# Minibinder substitutions against a VapC45 PIN-like domain protein

Target, a VapC45 PIN-like domain-containing protein from Actinomycetes: MSSRGNTSSTNKKSNPLSEPNYQQPLEFFLDRGLGKGVAAGLIELGWHIHRIVDHFPNDAQETTDETWIEFGLTRAWVPLCKDGRIKGRAVERAPLEKHAAVMFYLDNQQLTISAMIERVHSARSAIHHAVERGGPAAYAVTAQGIRRTWP

Starting design, an 80-residue minibinder: NKEIENVIEDLAFAAGLSLSMADEMIRAYKEAKEEGSKEAYEEFLRQAKEIVKKSPRYSKFVKKKEKELERLIKEEIKKQ

A model of the two together, with the target as the first chain:
């Protein structure tokens, strides 16, 4: 048992758990298509969520993708969309290019609310890594993680 | 155990740990699992709880995840 003395004396300077590293949480900006139920479910799982319907008149029905994405990116909010139409349109991609930012969208449009929540949450580590890498880029959120789809 | 790794990721996510710190917690769990002793698991759990308690985001949700981790580790110890 005296041979175990190295656990406290030999490893204490190299134990990363004794000096934890904390960071500001990412904040996400959800398009109309994801809806209230997805937002509420993600909040319950510890995500920090903003919804475009809360920031633009008429539930953001007349707000262009370029407008709300730019609005969120100036606040460091990460765009999260139901579908990937934004990545295919140069006007809507412009805020991502301007801010060197990433966006995410679901790869499947037929998911239930609970399945959308689970898919996004299961990808939380991959999403955070992609934001750290920076953009411009768009990613599909898949059952296995994320897949870069633009550029 | 994937369930335990998922709970560690949830806990780290909710407690505002960096990505590298979350990876280190998972590594520490895997080291305890490889050793397989009650003492190794208990030391991992003590360290994880200390990290969470120091978090500037310690909350009711974080404490709920902490309790879930504790339950799962105790169950894994019993399987030994």
């Amino acid at each position: 048992m005296s041979s175990r003395g190295n656990t406290s004396s030999t490893n204490k300077k190299s134990n990363p758990l004794s000096e934890p590293n904390y960071q500001q949480p990412l904040e996400f900006f959800l398009d109309r298509g994801l809806g209230k139920g997805v937002a509420a479910g993600l909040i319950e799982l510890g995500w920090h969520i903003h919804r475009i319907v809360d920031h633009f008149p008429n539930d953001a029905q007349e707000t262009t993708d370029e407008t709300w994405i730019e609005f969120g990116l100036t606040r460091a909010w990460v765009p999260l969309c139901k579908d990937g139409r934004i990545k295919g349109r140069a006007v809507e991609r412009a805020p991502l290019e301007k801010h060197a930012a990433v966006m995410f969208y679901l790869d499947n449009q037929q998911l239930t609310i609970s399945a959308m929540i689970e898919r996004v949450h299961s990808a939380r580590s991959a999403i955070h890594h992609a934001v750290e890498r920076g953009g411009p880029a768009a990613y599909a959120v898949t059952a296995q993680g994320i897949r870069r789809t633009w550029p | 155990n994937k369930e335990i790794e998922n709970v560690i990721e949830d806990l780290a996510f909710a407690a505002g740990l960096s990505l590298s710190m979350a990876d280190e917690m998972i590594r520490a769990y895997k080291e305890a699992k490889e050793e397989g002793s009650k003492e190794a698991y208990e030391e991992f759990l003590r360290q994880a709880k200390e990290i969470v308690k120091k978090s500037p985001r310690y909350s009711k949700f974080v404490k709920k995840k902490e309790k879930e981790l504790e339950r799962l580790i105790k169950e894994e110890i019993k399987k030994q």

The site combined a long target loop, S14 to L26, with the patch from E44 to H48 and a helical face from H121 to E132. The binder's first two helices met that face, its third helix and connecting loops lay along the target loop, and its fourth helix reached target E44 and L45. All structures and binding effects described here were computed, and none was measured.

## Step 1: S37K

The S37K variant was predicted to keep roughly the affinity of the starting design. Neither serine nor lysine at this binder loop position made steady contact with the target, so the added charge probably had nothing to act on. The starting sequence remained the working design.

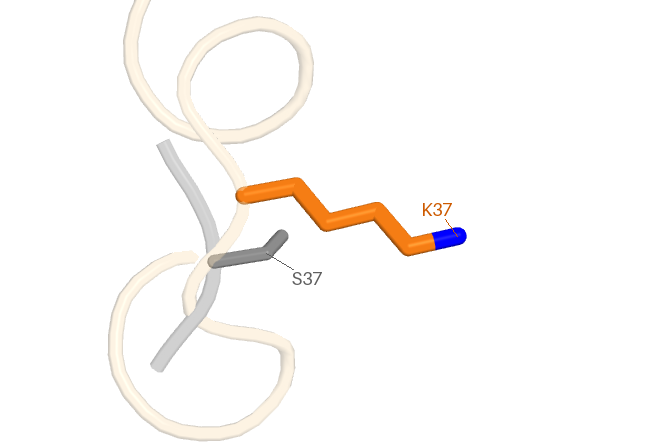
Binder S37K, with the old side chain gray and the new one orange; target residues are blue in close-ups, but none is near enough to appear here. The close-ups each come from a single predicted structure, whose polar contacts are dashed; the discussion ignores those that don't recur across predictions.

## Step 2: P56K

With P56K in place, the target was predicted to be engaged less well. The binder's loop proline had rested against target Y22, whereas the lysine variant could not be placed reliably. Proline both stiffens a loop and offers a compact surface to an aromatic ring, and either property may have been missed. The substitution was dropped.

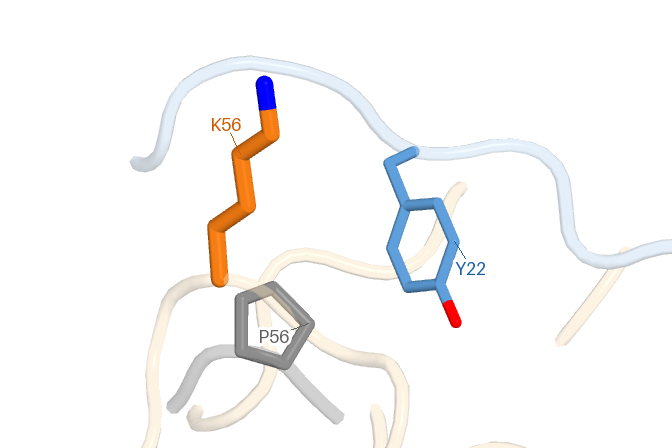
Binder P56K near target Y22.

## Step 3: R57Y

The change was R57Y, and the binder's modelled hold became much tighter. In the binder loop, arginine had hydrogen-bonded to target Q24 and touched P25. Tyrosine lay along target Q23, Q24 and P25 and hydrogen-bonded to the Q24 backbone. A flat, rigid ring plausibly covered this stretch better than a flexible charged chain. The binder also shifted, moving its F13 off target G46, W47 and H121 and onto S125. R57Y entered the working design.

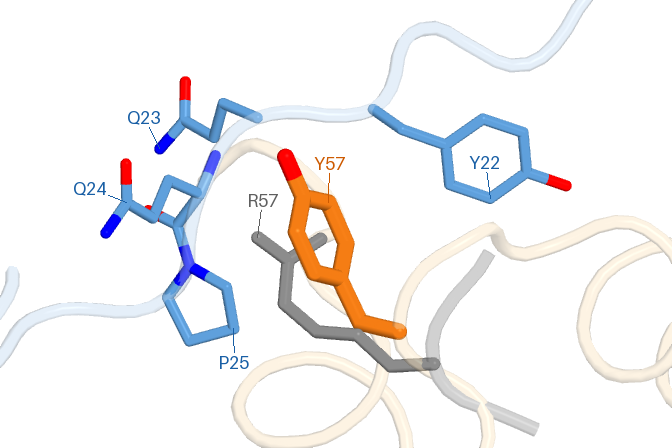
Binder R57Y beside target Y22, Q23, Q24 and P25.

## Step 4: E35G/E43A/F61L

E35G/E43A/F61L, when placed in the working design, shifted predicted binding unfavorably. Binder positions 35 and 43, in helices 2 and 3, had no steady target contact before or after. In helix 4, F61 had packed against target L45 and G46, while leucine only grazed E44 to G46 and the binder moved. Lost packing was a plausible cause, though glycine can also destabilize a helix, and this step could not separate the effects. None was kept.

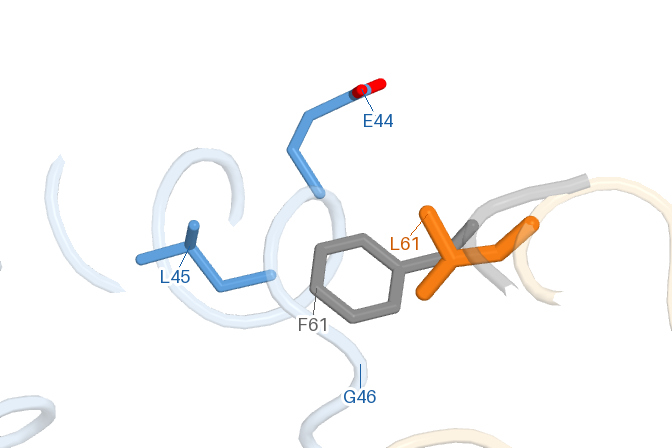
Binder F61L beside target E44, L45 and G46.

## Step 5: E9R/S18A/E24M

Given E9R/S18A/E24M, binding was expected to be greatly diminished. Binder E9, in helix 1, had only brushed target R124 and S125, and arginine formed a hydrogen bond to S125. In the following loop, alanine at 18 gained a backbone hydrogen bond with target N21. In helix 2, methionine at 24 kept glutamate's contact with target P16 but lost target L17. These contacts did not explain so large a loss. Removing two acids and placing a positive charge near target R124 may have mattered, but no substitution could be singled out. The set was dropped.

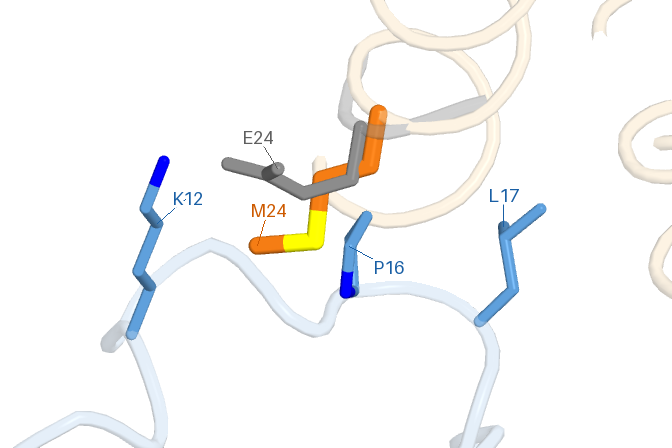
Binder E24M near target K12, P16 and L17.

## Step 6: F61A

The F61A variant was predicted to lose a great deal of affinity. Alanine only skimmed target I43 to G46, where phenylalanine had packed on L45 and G46. The binder shifted, and its L19 left target H128. A methyl group was probably too small to support this end of the interface, and F61 stayed.

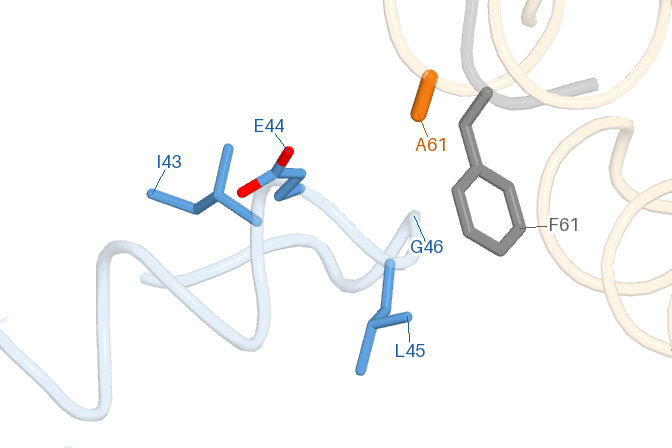
Binder F61A beside target I43, E44, L45 and G46.

## Step 7: F61D

With F61D in place, modelled engagement of the target was far worse. No dependable bound arrangement emerged, so contacts could not be compared. Aspartate removed the ring and would have put a negative charge near nonpolar target L45 and acidic E44, a likely mismatch. It was not kept.

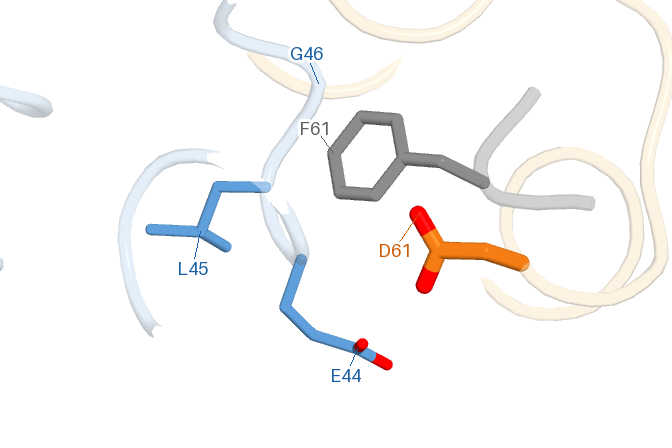
Binder F61D near target E44, L45 and G46.

## Step 8: N6F

The change was N6F, and the predicted hold was looser. This helix 1 position hydrogen-bonded to target R124 through its backbone both before and after, and the ring added no packing. Binder E24 lost target L17, while binder S18 gained a backbone bond with target N21. The contacts gave no clear reason for the decline. N6 was retained.

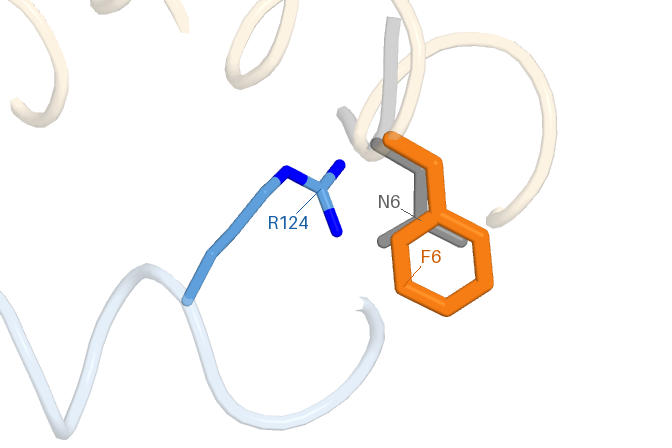
Binder N6F beside target R124.

## Step 9: F61L

F61L, placed alone in the working design, moved computed binding in the unfavorable direction. Leucine still packed on target L45 but no longer on G46. This substitution was therefore enough to produce a setback without its companions from step 4. The penalty was milder than with alanine or aspartate, suggesting that nonpolar bulk partly replaced the ring. It was dropped.

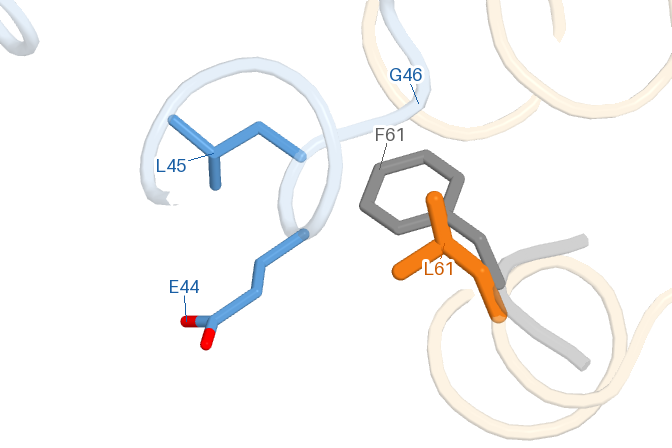
Binder F61L beside target E44, L45 and G46.

## Step 10: F61Q

Given F61Q, expected binding was sharply reduced. Glutamine leaned on target E44 instead of L45 and G46, and binder L19 lost target E132. With the other variants at this position, the result suggested that length was not sufficient and that a broad nonpolar surface was needed. F61 again stayed.

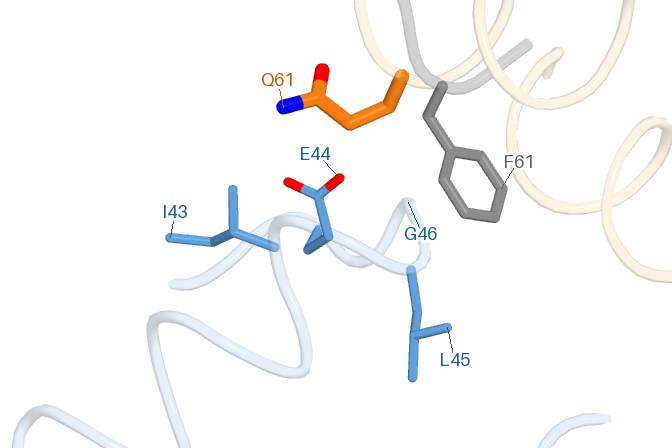
Binder F61Q beside target I43, E44, L45 and G46.

## Step 11: F13S

The F13S variant was predicted to bind far more weakly. From binder helix 1, phenylalanine had packed against target R124, S125 and H128, and with serine the binder's placement became uncertain. Arginine and histidine offer flat surfaces to an aromatic ring, which a small polar side chain probably could not cover. The substitution was discarded.

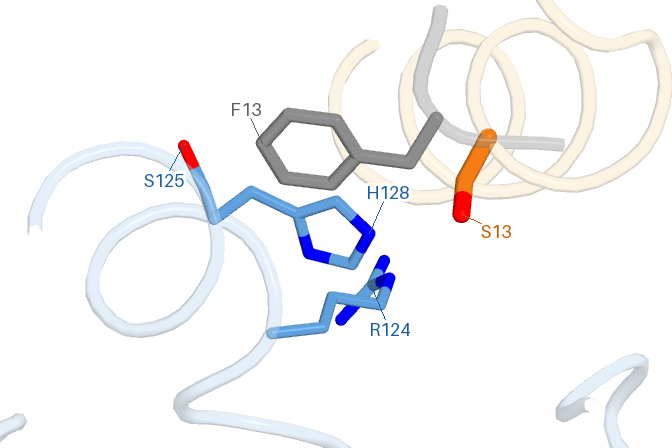
Binder F13S near target R124, S125 and H128.

## Step 12: Y57A

With Y57A in place, the target was predicted to be held much less well. Alanine made no steady contact, giving up both the packing along target Q23 to P25 and the hydrogen bond to the Q24 backbone. This implied that the gain in step 3 came from tyrosine itself rather than simply from removing arginine. Y57 was retained.

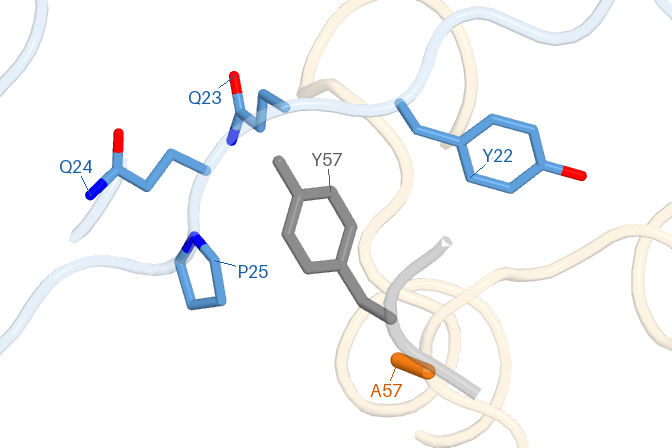
Binder Y57A near target Y22, Q23, Q24 and P25.

## Step 13: D10E

The change was D10E, and the modelled hold tightened. In binder helix 1, aspartate had formed a salt bridge with target R124. Glutamate instead hydrogen-bonded to target H121 and packed against H121 and R124, while binder N6 switched from a backbone to a side-chain hydrogen bond with R124. The extra methylene probably supplied useful reach, and glutamate also suits helices better. D10E joined R57Y in the working design.

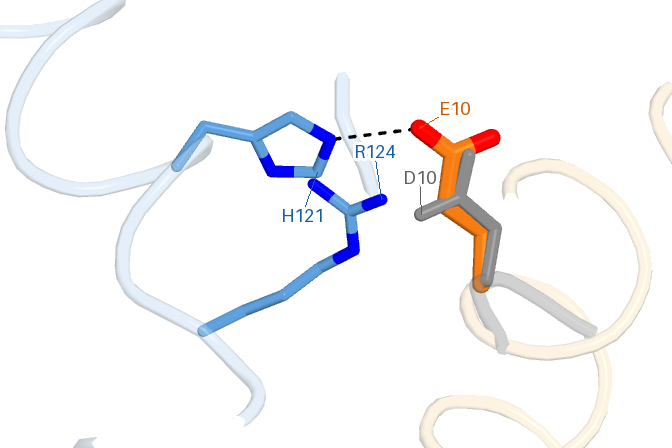
Binder D10E beside target H121 and R124.

## Step 14: G16Q

G16Q, when introduced into the working design, shifted predicted binding strongly for the worse. Glutamine kept the loop glycine's backbone hydrogen bond with target Q23 and added contact with P25. However, the binder moved, its N6 lost the bond to target R124, and its M21 left target L17. The loop may have needed glycine's small size or backbone freedom. G16 stayed.

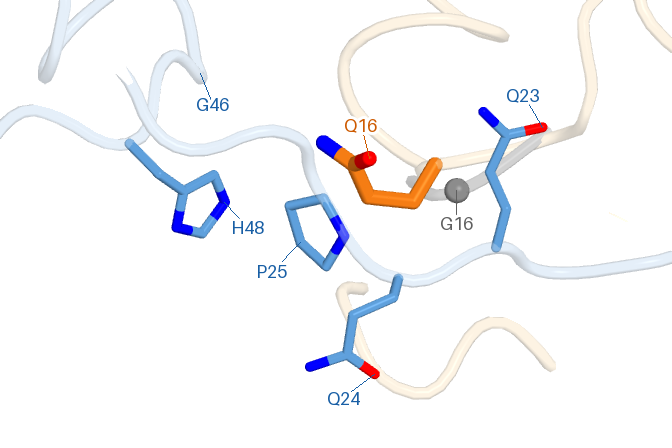
Binder G16Q near target Q23, Q24, P25, G46 and H48.

## Step 15: L11I/M21F/Y41L

Given L11I/M21F/Y41L, binding was expected to improve. Binder positions 11 and 41, in helices 1 and 3, made no steady target contact in either form. In helix 2, M21 had touched target P16, L17 and P20, whereas phenylalanine packed on target S18 and P20. Binder F13 gained target F28 and W47, and binder A14 gained G46, although binder Y57 lost its bond to the Q24 backbone. A ring against proline is a plausible benefit, but the other substitutions might have adjusted the binder's own packing, so credit remained shared. All three were carried forward.

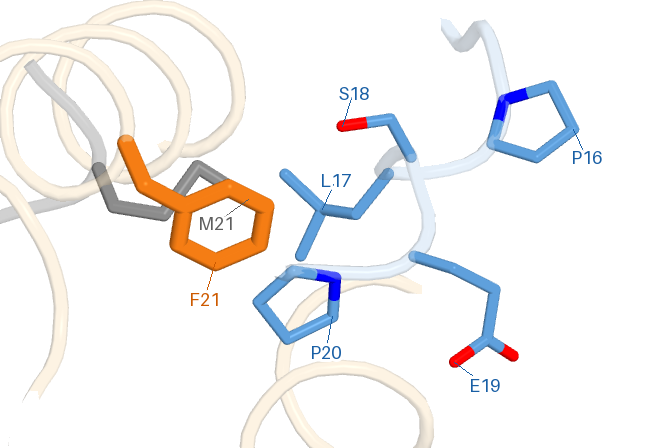
Binder M21F beside target P16, L17, S18, E19 and P20.

## Step 16: P56F

The P56F variant was predicted to lose much of the working design's affinity. Proline had packed on target Y22, and the phenylalanine variant gave no trustworthy placement. Since both a charged and an aromatic replacement fared poorly, proline's compact shape or its constraint on the loop probably mattered. P56 was kept.

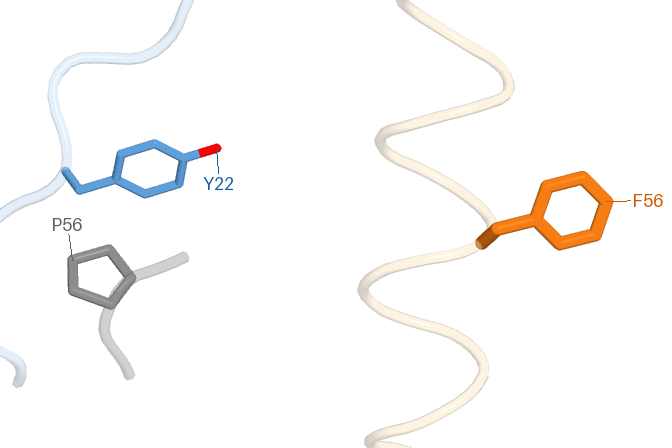
Binder P56F near target Y22, with the variant overlaid on the earlier design's pose.

## Final design and the target's preferences

The best design was that of step 15, carrying D10E/L11I/M21F/Y41L/R57Y. Its interface was modelled confidently, and its predicted binding was far better than at the start.

Final sequence: NKEIENVIEEIAFAAGLSLSFADEMIRAYKEAKEEGSKEALEEFLRQAKEIVKKSPYYSKFVKKKEKELERLIKEEIKKQ

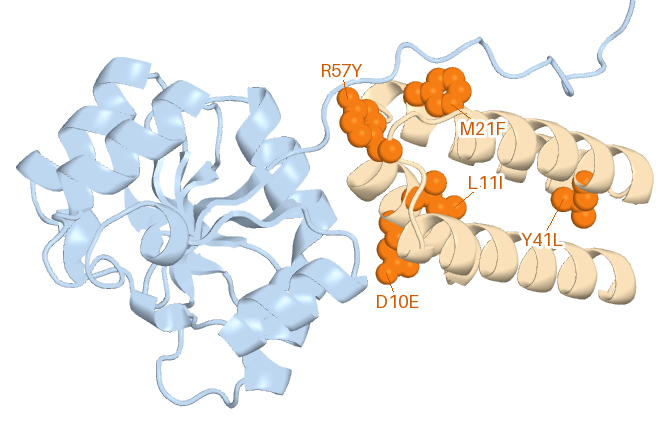
The final complex, with the target pale blue, the binder pale orange and side chains that differ from the start as orange spheres.

The predictions favored aromatic side chains at three binder positions: F13 against target F28, W47, R124 and H128, Y57 along target Q23 to P25, and F61 over target L45 and G46. They also favored glutamate at binder position 10 beside target H121 and R124, and asparagine over phenylalanine at 6. Binder F21 on target P20 was supported only as part of a group.

In the binder's loops, the predictions favored glycine at 16, by target Q23, and proline at 56, against target Y22. They argued against larger residues at those two positions, small ones at 13 and 57, and smaller, polar or acidic replacements at 61.